The target is a bacterial protein-tyrosine-phosphatase.

Target sequence: MIRVLFICHGNICRSPMAEFLFRDLLIKKGLHRDFFVASAATSREEIGNGVYPPAKKKLSSLGIDCSDKTARQVTKQDYEAFDYLLVMDEYNNKNLMRILSDDPQKKVYRLLDFSSRPRDIADPWYTGNFDITQGDIMEGLEAFLAFVISHHLQQNT

Starting binder sequence: GPEERLEELREKIKGASKEEAKKIVRKFMFEVAEEMVENEDDPDAKKAGEILREGAVRIKRELENQ

Predicted starting complex, target first:
């Protein structure tokens, strides 16, 4: 079981999109039983709120229901509970470190660092562009999944 | 209009603490986002929604710089 936590500032746009898109990708590849996927925020600002309407619409257009998702803040217990903590940008990383203090097991990564073009995923709350954000997330998710599959295939038989 | 609605937002936050003003702006943004999704097939509503969203982003950034 590989446990993956997606993290952004508010847990209403980027990290829920990543959570639900990754879960859908895993189902389509027949890998969903090997993963546990969740998402959380670095801030408390949106706790209890649902997925932001344009992000929810994007997921709905793909047949993905996120209506039960509510925002929550990441905890120190999440560090022990998950194998990968995937942030969307360097600001998320900085704020995550304020909560965790350290990353001794090297679990924290920026999602697009797995891609051939490491970079931030822009916050669509500010940009208004959920199409660009979806594309960036999918690029990162596919690269991350490929990394995980390769890493586990290199284990001794 | 959207400019009047943004002026009303600025007036509403004038007397509020920084943290309360941020909450008001976040609530405004959720409302605008919901309206834009609900009225996605109306180009006038879409245009007004973008004005409101961009204006609220400016207000949020101003609050962060106080």
């Amino acid at each position: 079981m590989i446990r993956v936590l997606f993290i952004c500032h508010g847990n209403i746009c980027r990290s829920p999109m990543a959570e639900f898109l990754f879960r859908d990708l895993l189902i389509k590849k027949g890998l969903h039983r090997d993963f546990f996927v969740a998402s959380a925020a670095t801030s408390r600002e949106e706790i209890g709120n649902g997925v932001y309407p344009p992000a929810k619409k994007k997921l709905s257009s793909l047949g993905i229901d996120c209506s039960d998702k509510t925002a929550r803040q990441v905890t120190k217990q999440d560090y022990e509970a998950f194998d990968y903590l995937l942030v969307m940008d360097e600001y998320n990383n900085k704020n995550l470190m304020r909560i965790l203090s350290d990353d001794p097991q090297k679990k924290v990564y920026r999602l697009l660092d797995f891609s051939s073009r490491p970079r931030d995923i822009a916050d669509p709350w500010y940009t208004g562009n959920f199409d660009i954000t979806q594309g960036d997330i999918m690029e990162g998710l596919e690269a991350f999944l490929a990394f995980v599959i390769s890493h586990h295939l290199q284990q001794n038989t | 209009g959207p400019e009047e609605r943004l002026e009303e937002l600025r007036e509403k936050i004038k007397g509020a603490s920084k943290e309360e003003a941020k909450k008001i702006v976040r609530k405004f943004m959720f409302e605008v986002a919901e309206e834009m999704v609900e009225n996605e097939d109306d180009p006038d509503a879409k245009k007004a929604g973008e004005i409101l969203r961009e204006g609220a982003v400016r207000i949020k950034r101003e609050l962060e710089n106080q």

Every structure and binding outcome described here is a computed prediction, not a measurement.

What happens when the binder takes F to K at position 30, E to Y at position 34 and R to H at position 53? In helix 2, F30 rests against target I12, Y52 and P53, and E34 against P53. In helix 3, R53 hydrogen-bonds to the backbone of target Y126 and touches G128.

Predicted affinity decreases sharply, and no reliable pose emerges. Putting a charge on a hydrophobic patch may hurt, but the substitutions cannot be judged separately.

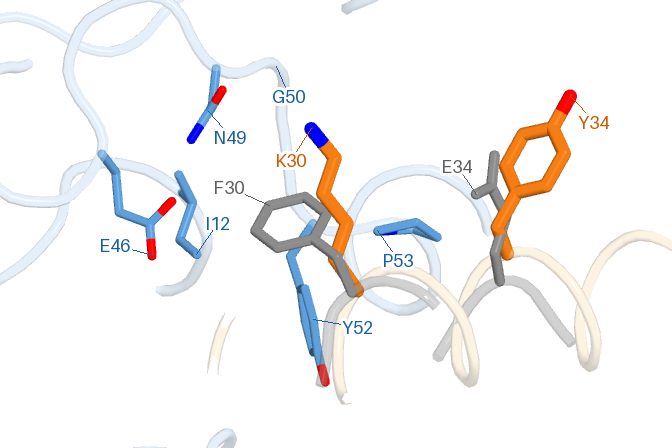
F to K at position 30 and E to Y at position 34, with old side chains gray, new ones orange and target residues, including I12, Y52 and P53, blue. Throughout, dashed lines are the polar contacts of just the one model drawn; the discussion ignores those that don't recur across predictions.

How does A to K at position 33 fare? This helix 2 alanine sits against target Y52, P53 and P54.

The substitution is computed to be strongly unfavorable, leaving the binder's placement uncertain. A long, charged lysine probably cannot fit where a methyl group does.

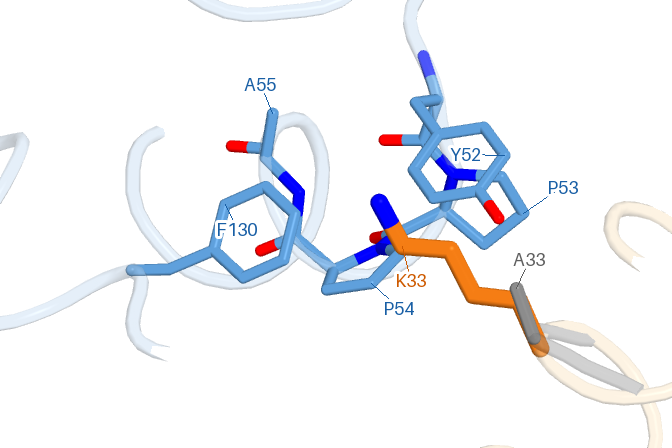
A to K at position 33, overlaid on the parent pose near target Y52, P53 and P54.

What about V to T at position 57, where helix 3 meets target Y126?

Predicted affinity decreases greatly, with no dependable pose. Threonine is about valine's size, so the likely problem is a hydroxyl in a nonpolar contact.

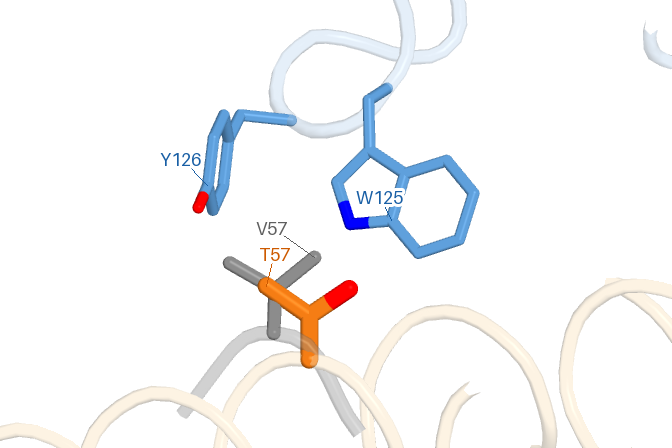
V to T at position 57, beside target W125 and Y126.

The binder's loop residue E40 forms a salt bridge with target K57. What follows from E to K at position 40?

A large decrease in predicted affinity follows. The lysine still touches target K57, but the salt bridge is gone and the like charges presumably repel.

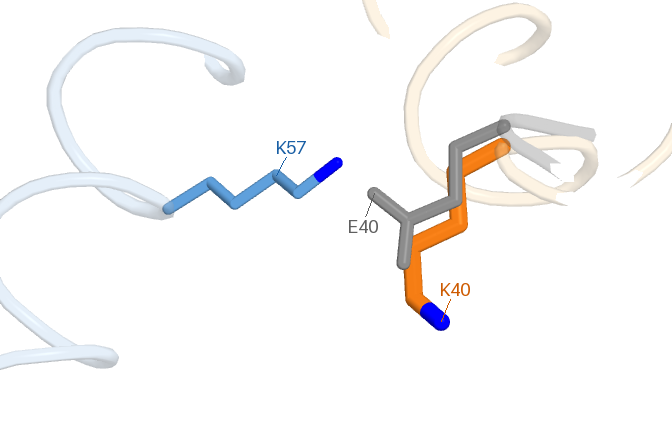
E to K at position 40, with target K57.

Does E to L at position 34 matter, given that the glutamate leans on target P53?

Predicted affinity is essentially unchanged, so the starting design remains the parent sequence, the one on which new substitutions are made. Leucine also touches target P53, while binder F30 loses contact with target I12. The negative charge here seems dispensable.

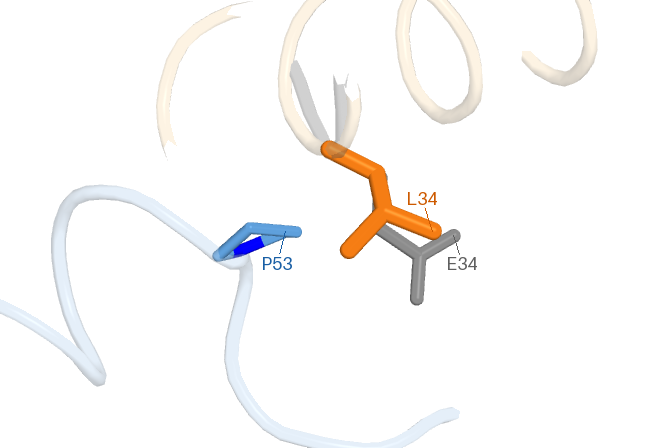
E to L at position 34, with target P53.

What if a round combines M to I at position 29, E to R at position 34 and E to R at position 64? In helix 2, M29 touches target W125 and hydrogen-bonds through its backbone to Y52, while E34 meets target P53. In helix 3, E64 hydrogen-bonds to target Y126.

Together they are computed to be highly unfavorable. I29 touches target Y52 and W125 without the hydrogen bond, R34 only grazes target P53, and R64 pairs with target E45. Binder R53 gains a bond to target W125's backbone but leaves G128, and binder K60 loses its bond to target Y126. The lost hydrogen bonds may outweigh the gains, though no single substitution can be blamed.

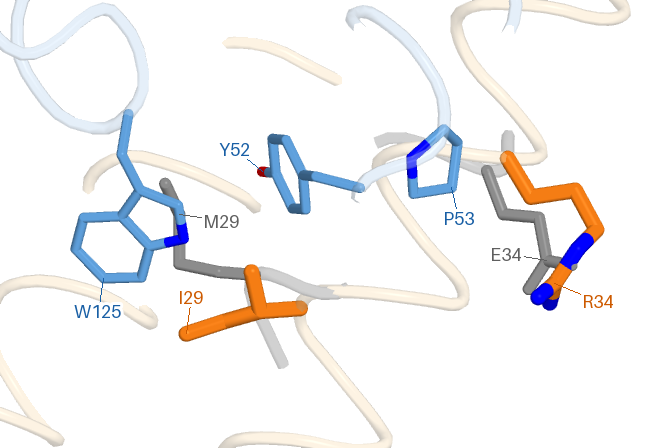
M to I at position 29 and E to R at position 34, near target Y52, P53 and W125.

How does V to W at position 57 play out, with a large ring replacing the valine against target Y126?

Predicted affinity decreases steeply. Tryptophan keeps that contact and binder R53 gains a bond to target W125's backbone, but binder M29, R53 and K60 lose interactions with target Y52, G128 and W125, respectively. The bulk probably shifts the binder.

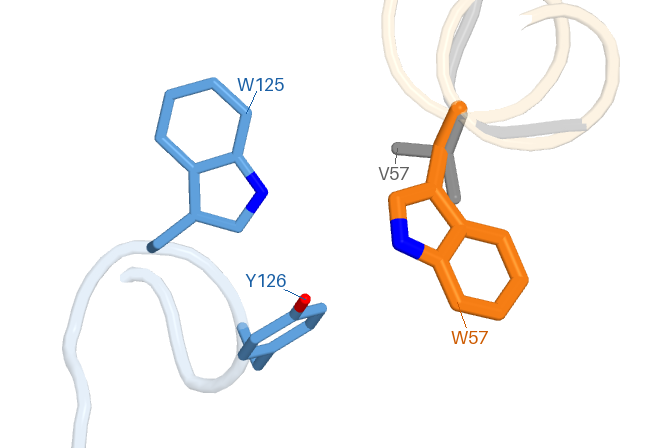
V to W at position 57, with the parent overlaid on the new pose near target W125 and Y126.

And E to W at position 64, where the glutamate hydrogen-bonds to target Y126?

This is computed to be very unfavorable. Tryptophan merely brushes target E45, apparently offering nothing to replace the hydrogen bond.

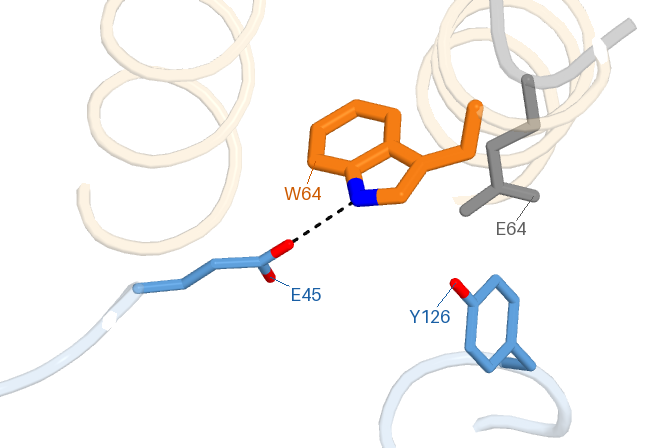
E to W at position 64, with target E45 and Y126.

What does R to K at position 53 do? The arginine bonds to target Y126's backbone and lies against G128.

Although the charge is conserved, predicted affinity decreases sharply and the pose becomes uncertain. Arginine's reach and its guanidinium hydrogen-bond donors probably matter more than charge alone.

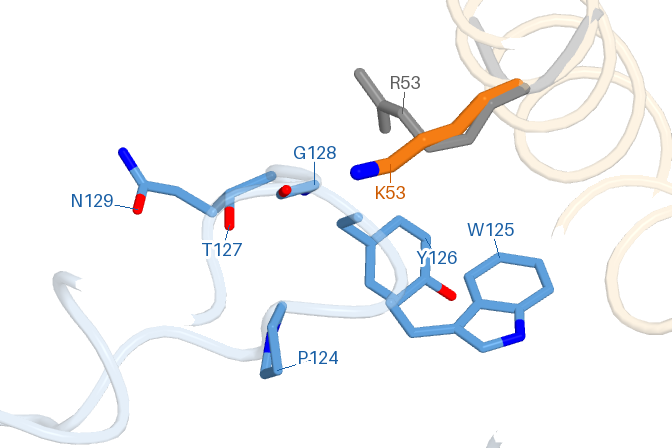
R to K at position 53, overlaid on the parent pose near target Y126, T127 and G128.

What comes of I to V at position 13, E to Q at position 34 and E to D at position 40? I13, in helix 1, has no lasting target contact, while E34 touches target P53 and E40 pairs with target K57.

The combination is computed to be favorable and becomes the parent sequence. V13 stays clear of the target, Q34 keeps the proline contact and D40 keeps the salt bridge. These contacts do not explain the gain or show which substitution supplies it.

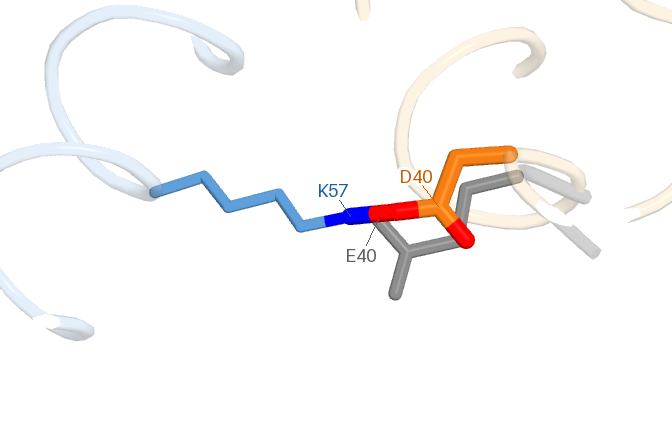
E to D at position 40, with target K57.

In this parent sequence, R26 of helix 2 lies against target E45 and forms salt bridges with E45 and E46. What does R to H at position 26 change?

Predicted affinity stays about level, and arginine is retained. Histidine touches target E45, E46 and W125 and hydrogen-bonds to E46, which may offset the lost salt bridges.

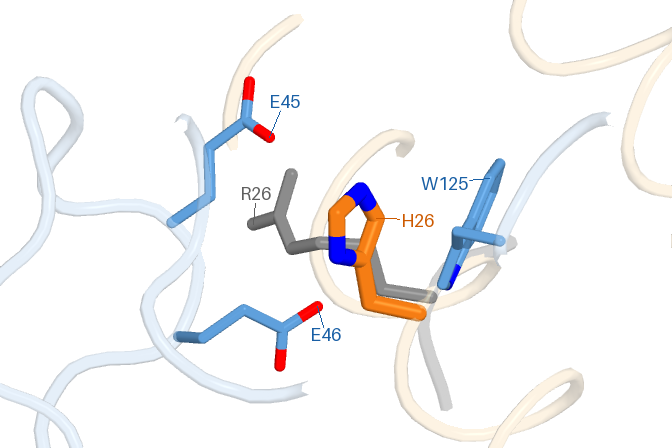
R to H at position 26, among target E45, E46 and W125.

How do R to K at position 26, M to H at position 29 and R to H at position 53 act together? The outgoing residues engage target E45 and E46, Y52 and W125, and Y126 and G128, respectively.

The round is computed to be strongly unfavorable. K26 touches target E46 and N49 and bonds to I47's backbone. H29 bonds to target E46 and touches Y52 and W125, while H53 rests on target W125 and bonds to its backbone. Losing R53 is a plausible cause, since replacing it alone with lysine is also costly.

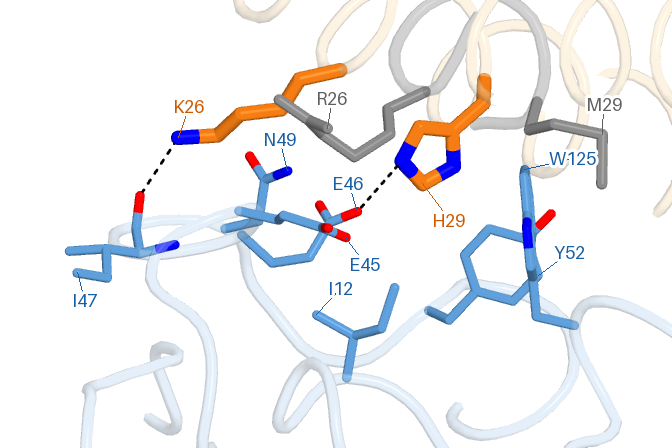
R to K at position 26 and M to H at position 29, near target E46, I47, Y52 and W125.

What about F to E at position 30, V to L at position 37 and R to Y at position 61? F30 now contacts target I12, N49, Y52 and P53. V37, in helix 2, meets target P53, P54 and K57, and R61, in helix 3, just reaches target Y126.

Predicted affinity decreases greatly. E30 retains only target P53, L37 keeps valine's partners and Y61 makes no stable contact. Binder A33 and Q34 leave target P53, binder R26 shifts its packing from target E45 to E46, and binder K60 pairs with target E45. Losing the ring at position 30 may be responsible, though it is not tested alone.

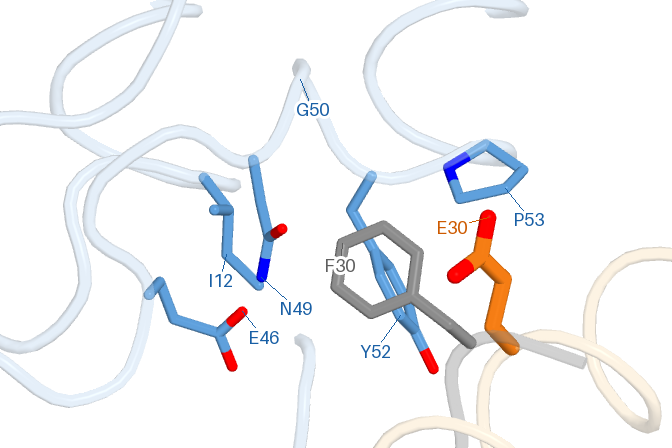
F to E at position 30, near target I12, N49, Y52 and P53.

Where do V to I at position 37, R to E at position 53 and V to I at position 57 lead? V37 covers target P53, P54 and K57, R53 holds target Y126's backbone and G128, and V57 touches target Y126.

They are computed to be highly unfavorable, and no trustworthy pose results. Glutamate cannot donate arginine's hydrogen bond, a likely cause, although either isoleucine could also crowd the interface.

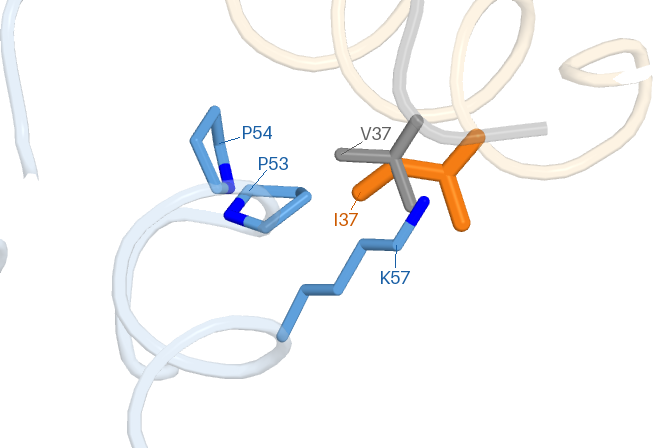
V to I at position 37, with target P53, P54 and K57.

What is the effect of F to W at position 30, exchanging the ring that lies on target I12, N49, Y52 and P53?

Predicted affinity increases, and W30 joins the parent sequence. It keeps those contacts and adds a hydrogen bond to target E46. The indole probably suits this patch by combining a broad nonpolar face with an NH donor.

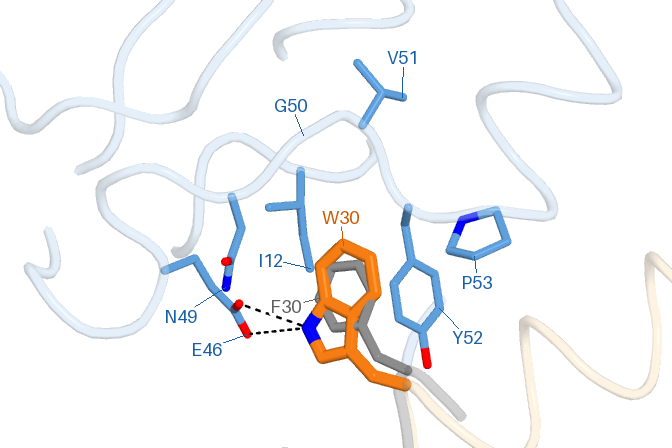
F to W at position 30, among target I12, E46, N49, Y52 and P53.

How does K to Y at position 60 fare? This helix 3 lysine lies along target W125 and hydrogen-bonds to Y126.

The substitution is computed to be favorable and is carried forward. Tyrosine gives up the hydrogen bond but nestles against both target residues. Binder R61 and E64 also settle against target Y126, while binder A33 loses target P54. Broader aromatic packing likely outweighs the losses.

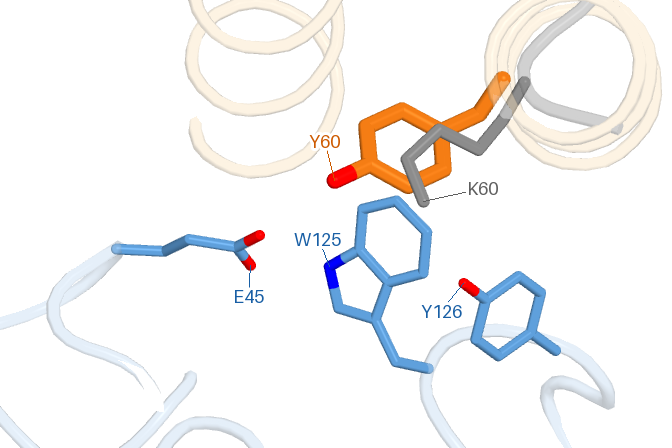
K to Y at position 60, with target E45, W125 and Y126.

The best design overall carries V13, W30, Q34, D40 and Y60. Its interface is confidently modelled, and its predicted affinity is far above that of the starting binder.

Final binder sequence: GPEERLEELREKVKGASKEEAKKIVRKFMWEVAQEMVENDDDPDAKKAGEILREGAVRIYRELENQ

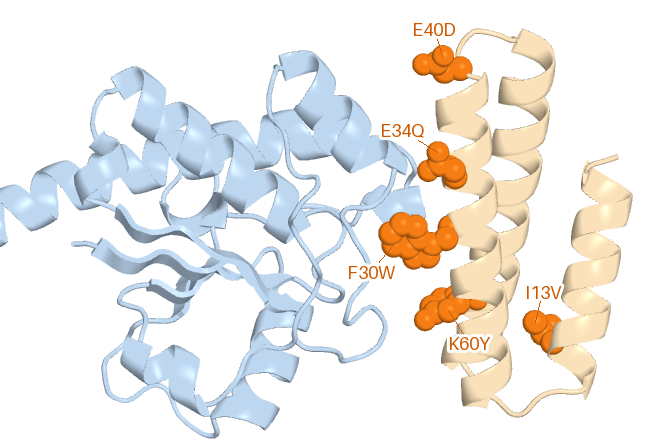
The final complex, with the target pale blue, the binder pale orange and side chains that differ from the start as orange spheres.

The predictions favor a binder that covers two patches on this target. Against target Y52, P53 and their neighbors, helix 2 does best with an aromatic residue at position 30, especially tryptophan, which also reaches target E46, and with a small alanine at 33. Binder M29 and V37 add nonpolar contacts, though neither is varied alone. An acidic residue at binder position 40 complements target K57. Positions 26 and 34 are more forgiving, accepting histidine and leucine, respectively.

Against target W125 and Y126, the predictions favor a helix 3 with arginine at 53 to bond to the target backbone, a compact nonpolar valine at 57, tyrosine at 60 for aromatic packing and glutamate at 64 to accept a hydrogen bond. They disfavor lysine at 33, 40 or 53, polarity or great bulk at 57, and tryptophan at 64. Charged residues at 30 also look worth avoiding, although that evidence comes only from combined substitutions.